# Substitutions in a minibinder against the head-to-tail stopper

The target is the head-to-tail stopper protein.

Target sequence: MIHIPFTGNLAAQRRITTVHRIDVTEHGADPGADARVQLKDTDSNGVLLCDIRLAPKESRHIAFSPPLYFPAGVYLQVSAGTVRGSVTGE

Starting binder sequence: MRRVEADGVTLLFDEERIPPEAQREIQRNYPGRVRAFLEDRSMDFFPLQVPIRRDGREVIAYVQVTPDPGDPRAARLRLKAIYPARR

Structure prediction before any mutation:
């Protein structure tokens, strides 16, 4: 089980094909702004498997049951706003 | 669209695109997860990755679940991808 912190896009994690959990918080300057984080297979053009929209200062904690499968590895994109968080997978 | 009532939810399958084996698997084993998604929409959609057999091989059918705009107890299910199962 691997825990990967992020504050921006994560380049393709080819060794991580199964995501068990994502934890993310909108972390922009006060008062914050809307944010969006996406999990895709392979790269920015890959199949979208998770799409999280955050309000200012919102945190989201998602445990996937069953874990999400990314055949060619998980890619994380911060498509709007400023966030911090971690992805947990194997 | 094929309508199935199961476990307190209505499943609206895009039946022309979703393999019949995946439709059967979803209606049998996943209505509770669809209901949970409809009751707590932490994401815009719920990703179902359903193992099925095809030509003697196991593959994953990725079916995306979205709320039906006209019925709060119904979900639309659409095929997004089919890919090989894990090696």
């Amino acid at each position: 089980m691997i825990h990967i912190p992020f504050t921006g896009n994560l380049a393709a994690q080819r060794r991580i094909t199964t995501v068990h959990r994502i934890d993310v918080t909108e972390h922009g300057a006060d008062p914050g702004a809307d944010a969006r984080v996406q999990l895709k297979d392979t790269d920015s053009n890959g199949v979208l498997l998770c799409d999280i929209r955050l309000a200012p200062k919102e945190s989201r904690h998602i445990a996937f049951s069953p874990p999400l499968y990314f055949p060619a590895g998980v890619y994380l994109q911060v498509s709007a706003g400023t966030v911090r968080g971690s992805v947990t997978g194997e | 669209m094929r309508r199935v009532e199961a476990d307190g939810v209505t499943l609206l399958f895009d039946e022309e695109r979703i393999p019949p084996e995946a439709q059967r698997e979803i209606q049998r084993n996943y209505p509770g997860r669809v209901r949970a998604f409809l009751e707590d929409r932490s994401m815009d959609f719920f990703p179902l990755q359903v193992p099925i057999r095809r030509d003697g091989r196991e593959v994953i059918a990725y079916v995306q679940v979205t709320p039906d705009p006209g019925d709060p107890r119904a979900a639309r299910l659409r095929l997004k991808a089919i890919y090989p199962a894990r090696r």

All structures and effects on binding described here come from calculation, not from experiment.

## Round 1: Q49→K

Q49→K is predicted to diminish binding sharply. In the binder's third strand, Q49 lies against target L49 and Y69 and hydrogen-bonds to the Y69 backbone. The lysine variant cannot be placed reliably on the target, perhaps because a charged amine is a poor replacement for the neutral amide at this partly nonpolar site.

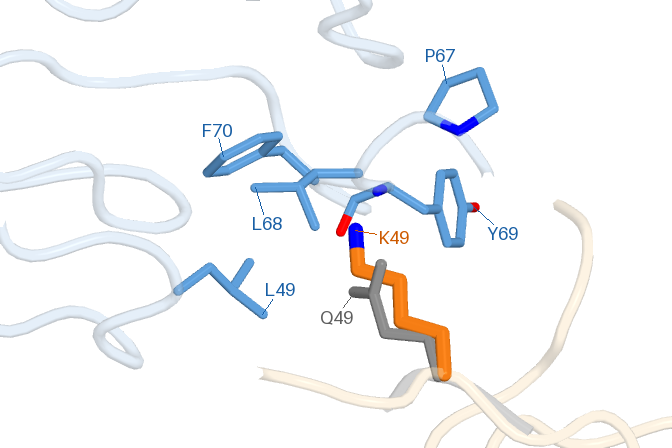
Q49→K laid onto the earlier design's pose, with the old side chain in gray, the new one in orange and target L49, P67, L68, Y69 and F70 in blue. The close-ups each come from a single predicted structure, whose polar contacts are dashed; the description keeps to bonds found in a majority of the models.

## Round 2: D44→W

D44→W leaves predicted binding about the same and is not kept. Binder loop residue D44 forms a salt bridge with target R53 but sits near the negative charge of target D51. Tryptophan rests against both and makes a backbone-to-backbone hydrogen bond with D51. These gains may offset the loss of the salt bridge and of the hydrogen bond from binder S42 to target R60.

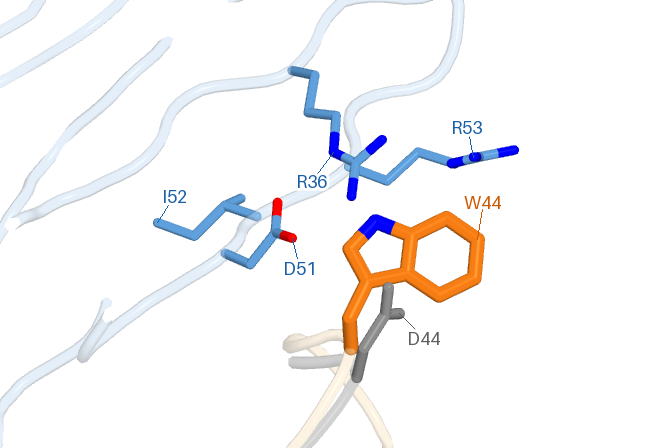
D44→W beside target R36, D51, I52 and R53.

## Round 3: Y83→R

The calculation strongly disfavors Y83→R. Y83, in the binder's fifth strand, meets the rings of target Y69 and P71, whereas the arginine variant yields no dependable complex. This patch probably suits an aromatic ring better than a flexible, charged chain.

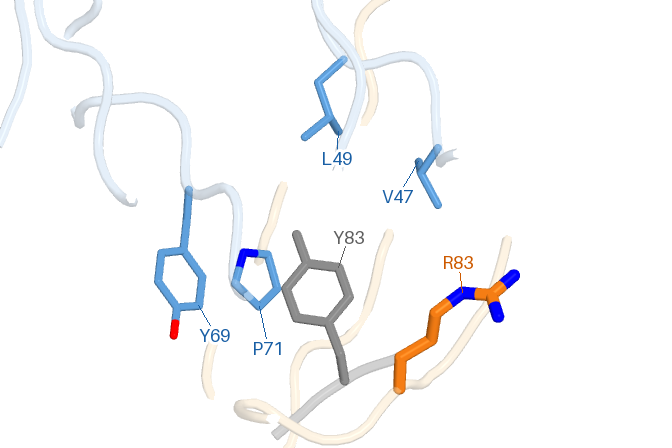
Y83→R with target V47, L49, Y69 and P71.

## Round 4: Q49→H

Q49→H comes out far behind in the prediction, so the starting design remains the parent sequence. As with lysine, the binder's placement becomes uncertain. Histidine can form hydrogen bonds, but its rigid ring may not reach the backbone of target Y69 as glutamine does.

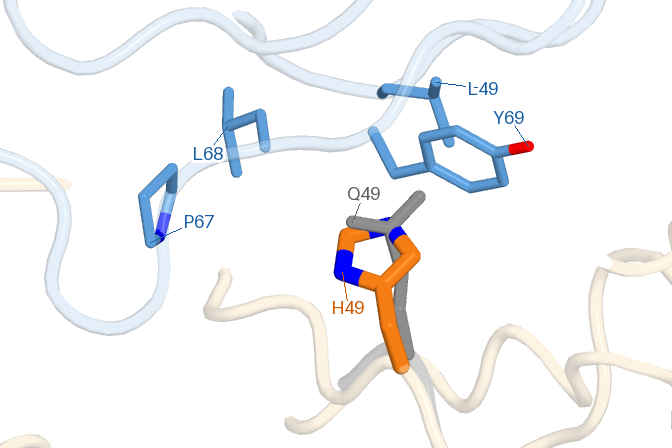
Q49→H near target L49, P67, L68 and Y69.

## Round 5: S42→T

S42→T is predicted to boost binding and enters the parent sequence. Threonine preserves this loop position's backbone hydrogen bond to target R60 and adds contact with target I62. Its extra methyl group likely supplies nonpolar packing with little disturbance to the loop.

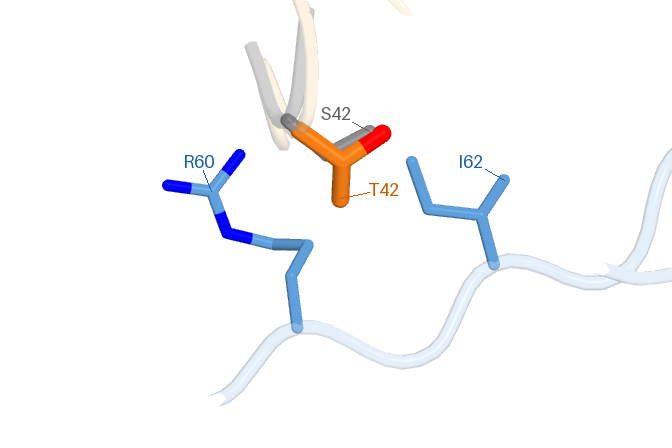
S42→T next to target R60 and I62.

## Round 6: M43→E/Y62→W/A81→I/P84→K

M43→E/Y62→W/A81→I/P84→K is heavily disfavored by the calculation, which finds no convincing bound arrangement. In the parent sequence, M43 nestles against target C50, I62 and F64, and Y62 covers target V47, L48 and L49. Binder A81 meets target V47, while P84 only grazes target Y69. A charge in methionine's hydrophobic site is plausibly costly, but this round cannot separate the substitutions.

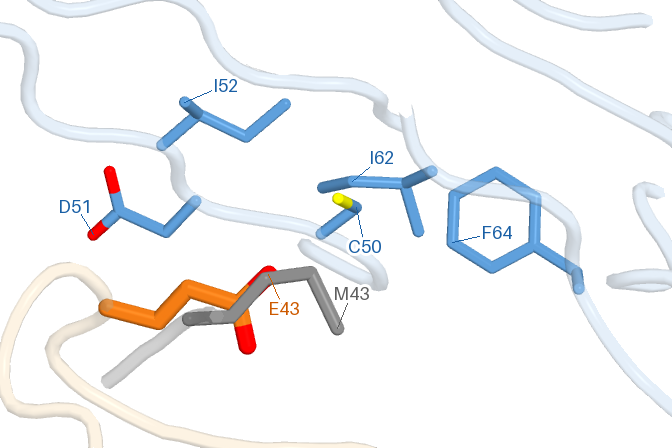
M43→E among target C50, D51, I52, I62 and F64.

## Round 7: R33→I/M43→H/D44→Y/I60→L

R33→I/M43→H/D44→Y/I60→L falls far behind the parent sequence in the prediction. Binder H43 retains contact with target I62 and gains a backbone hydrogen bond to R53, but gives up C50 and F64. Binder Y44 touches target R36, D51 and R53 without a salt bridge, and the bond from binder T42 to target R60 disappears. In the binder, L60 still meets target Y69, and I33 loses only marginal contacts. Disruption of the binder's 42–44 loop is a likely cause, though no substitution is isolated.

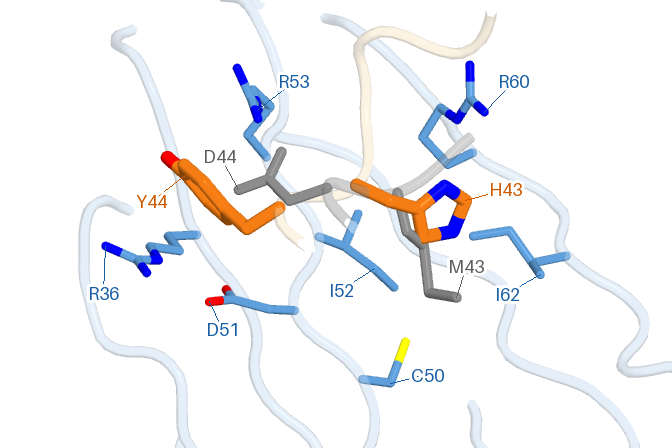
M43→H/D44→Y with target R36, C50, D51, R53, R60 and I62.

## Round 8: R33→N/M43→L/Q64→N/R86→W

R33→N/M43→L/Q64→N/R86→W is predicted to diminish binding greatly. Binder L43 reaches target I62 but no longer C50 or F64, and W86 lacks arginine's hydrogen bond to target T18. Binder positions 62 and 64 both lose touch with target L48. A new hydrogen bond from binder N33 to the backbone of target S65 apparently cannot compensate for these combined losses.

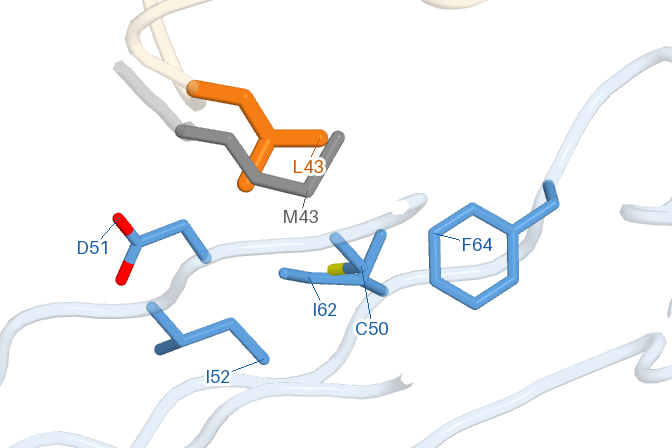
M43→L facing target C50, D51, I52, I62 and F64.

## Round 9: R86→P

R86→P comes out level in the prediction and is not adopted in this round. Proline in this binder loop stays against target Y69 but forfeits the hydrogen bond to target T18, which suggests that the bond contributes little.

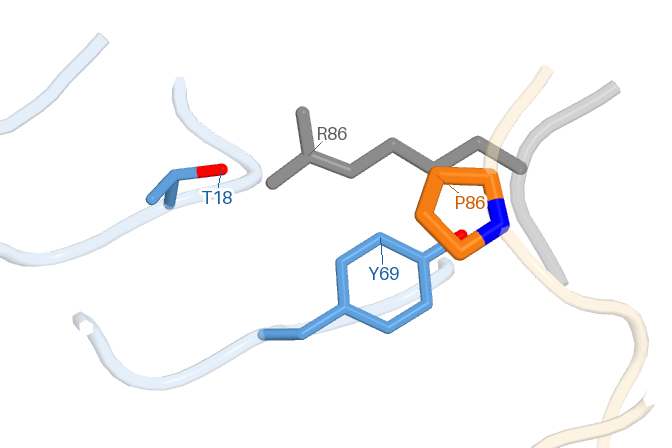
R86→P with target T18 and Y69.

## Round 10: Y62→F

The calculation neither favors nor disfavors Y62→F, and the parent sequence stands. In the binder's fourth strand, phenylalanine still covers target V47, L48 and L49, but has no hydroxyl to bond with the L48 backbone. The ring therefore seems to be the useful part.

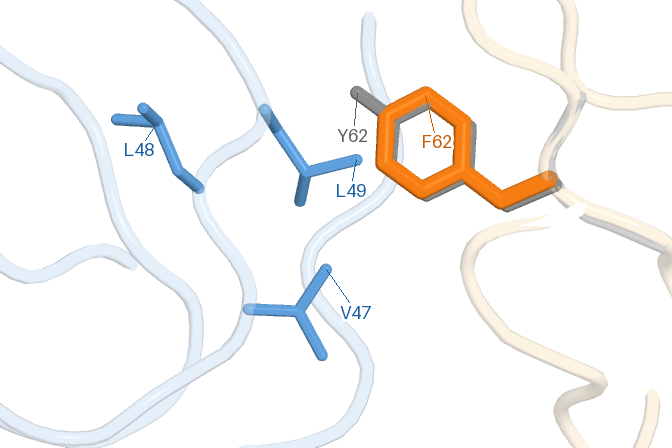
Y62→F against target V47, L48 and L49.

## Round 11: N29→R/Y62→F/Y83→W/R86→P

N29→R/Y62→F/Y83→W/R86→P comes out ahead in the prediction, and all four substitutions join S42→T in the parent sequence. Binder W83 keeps target P71 and exchanges Y69 for L49. Binder F62 lies on target V47 and L49, P86 lies on target Y69, and position 29 makes no lasting contact before or after.

Because Y62→F and R86→P are each neutral alone, the larger aromatic surface of W83 is a plausible source of the gain. An effect of R29, or of the combination, cannot be excluded.

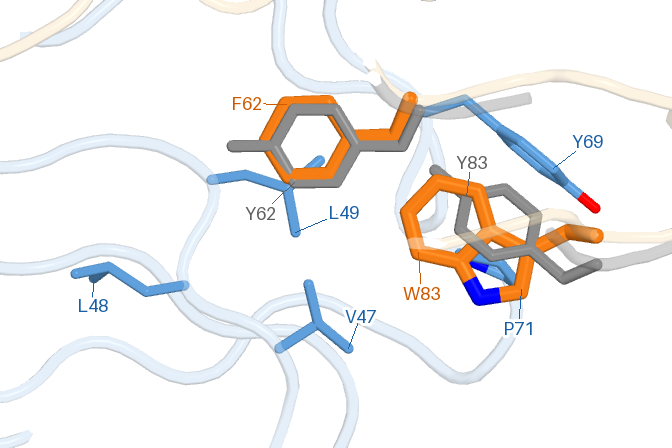
Y62→F/Y83→W alongside target V47, L48, L49, Y69 and P71.

## Round 12: T42→D/M43→P/F45→I/P47→W

T42→D/M43→P/F45→I/P47→W is strongly disfavored, and the calculation gives no trustworthy complex. Besides replacing T42 and M43, it removes binder F45, which spans target L48 through D51, and binder P47, which rests on target L68. Proline may distort the loop, isoleucine may cover less surface and tryptophan may be too bulky, but their individual effects are unresolved.

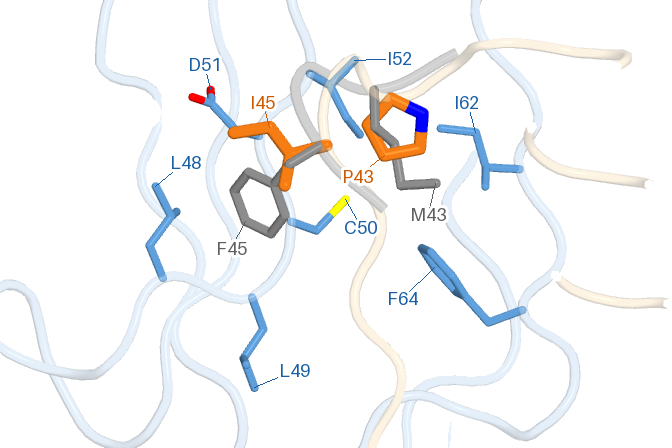
M43→P/F45→I with target L48 through I52, I62 and F64.

## Round 13: M43→I/I82→V/W83→Q/P86→R

The prediction puts M43→I/I82→V/W83→Q/P86→R far behind, with no reliable placement on the target. Binder I82 has no persistent target contact, and arginine and proline are interchangeable at 86 in round 9. Suspicion thus falls on the loss of M43 from target C50 and I62, or of W83 from target L49 and P71.

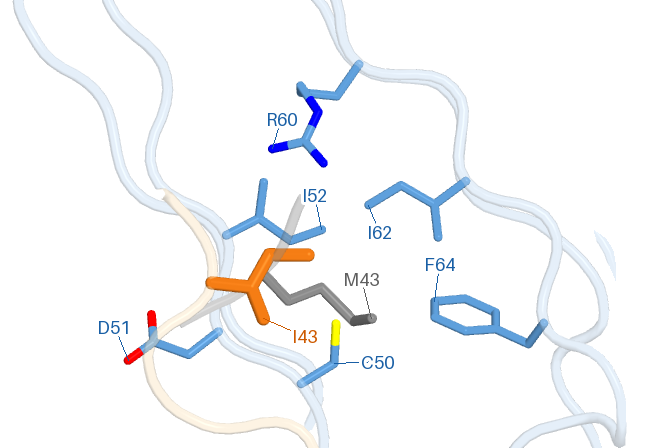
M43→I near target C50, D51, I52, R60, I62 and F64.

## Round 14: M43→I

On its own, M43→I is predicted to diminish binding severely. The binder again lacks a well-defined position, so this substitution could account for round 13 by itself. Hydrophobicity alone appears insufficient: methionine's long, unbranched chain may fit against target C50 and I62 in a way that β-branched isoleucine cannot.

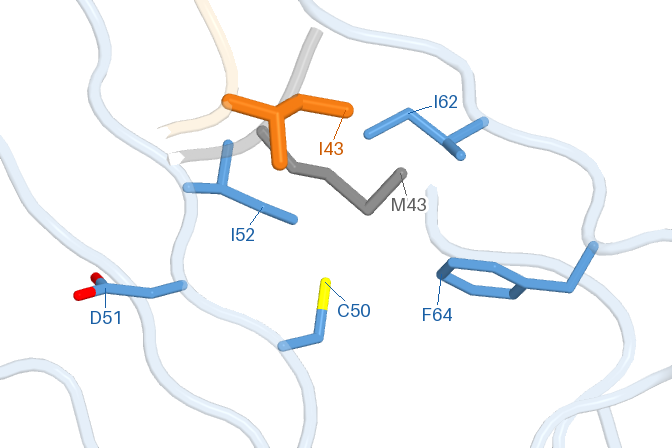
M43→I alone, with target C50, D51, I52, I62 and F64.

## Round 15: F62→M

F62→M is disfavored by a wide margin in the calculation. Methionine holds on to target L49 but loses V47, and binder T42 and M43 both lose contact with target I62. Together with new contacts from binder P47 and W83, this suggests that the binder shifts when it lacks a flat ring at 62.

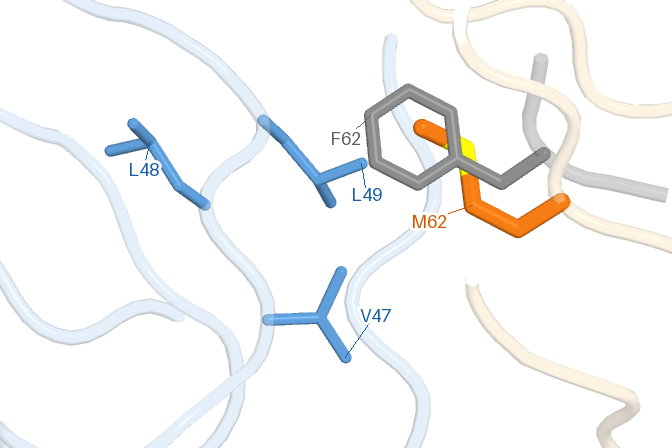
F62→M beside target V47, L48 and L49.

## Round 16: A81→I

A81→I comes out far behind in the prediction. Alanine in the binder's fifth strand only brushes target V47, whereas isoleucine and the neighboring K80 both pack against it. The contacts do not explain the loss.

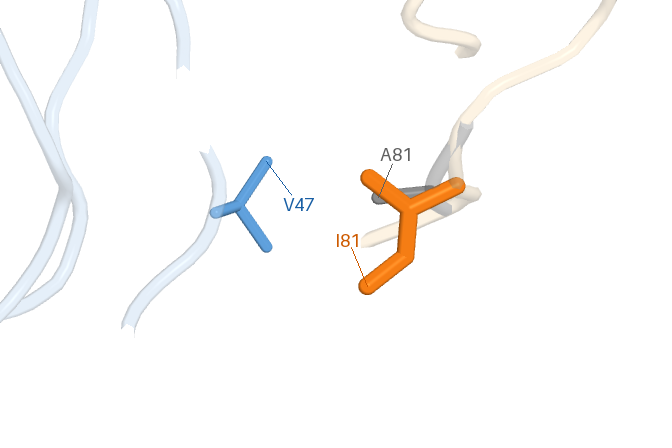
A81→I next to target V47.

## Round 17: D44→E

D44→E is favored by the calculation and is carried forward. Glutamate retains the salt bridge with target R53, the backbone hydrogen bond with target D51 and the packing on both, while the close approach to D51's negative charge disappears. The extra methylene probably relieves repulsion without sacrificing attraction. This fits the neutral result for tryptophan, which removes both.

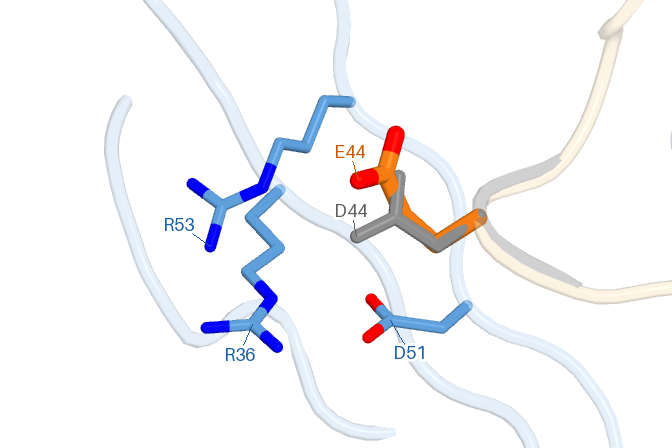
D44→E with target R36, D51 and R53.

## Final design: N29→R/S42→T/D44→E/Y62→F/Y83→W/R86→P

The best design combines rounds 5, 11 and 17. It comes out far ahead of the starting design in the prediction, and its interface is modelled with confidence.

Final binder sequence: MRRVEADGVTLLFDEERIPPEAQREIQRRYPGRVRAFLEDRTMEFFPLQVPIRRDGREVIAFVQVTPDPGDPRAARLRLKAIWPAPR

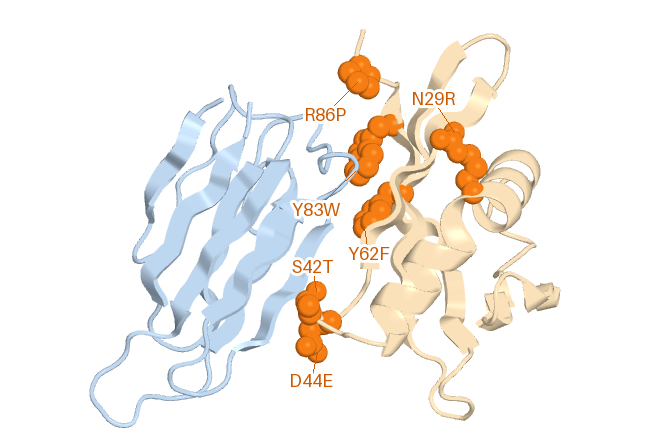
The final complex, with the target in pale blue, the binder in pale orange and side chains that differ from the start as orange spheres.

## What the predictions favor

The predictions favor a binder loop that runs along the target's L49–R53 strand. Threonine at binder position 42 engages target R60 and I62, methionine at 43 fits against target C50 and I62, and glutamate at 44 pairs with target R53. Binder F45 spans target L48 through D51, although it is never varied alone.

On the binder's sheet, the calculation prefers aromatic rings at 62 and 83 to cover target V47, L48, L49 and P71, and glutamine at 49 to bond with the backbone of target Y69. Position 62 accepts tyrosine or phenylalanine, and 86 accepts arginine or proline.

The predictions argue against isoleucine at binder positions 43 and 81, lysine or histidine at 49, methionine at 62 and arginine at 83. Every other replacement of M43 is also disfavored, though each is tested only in combination.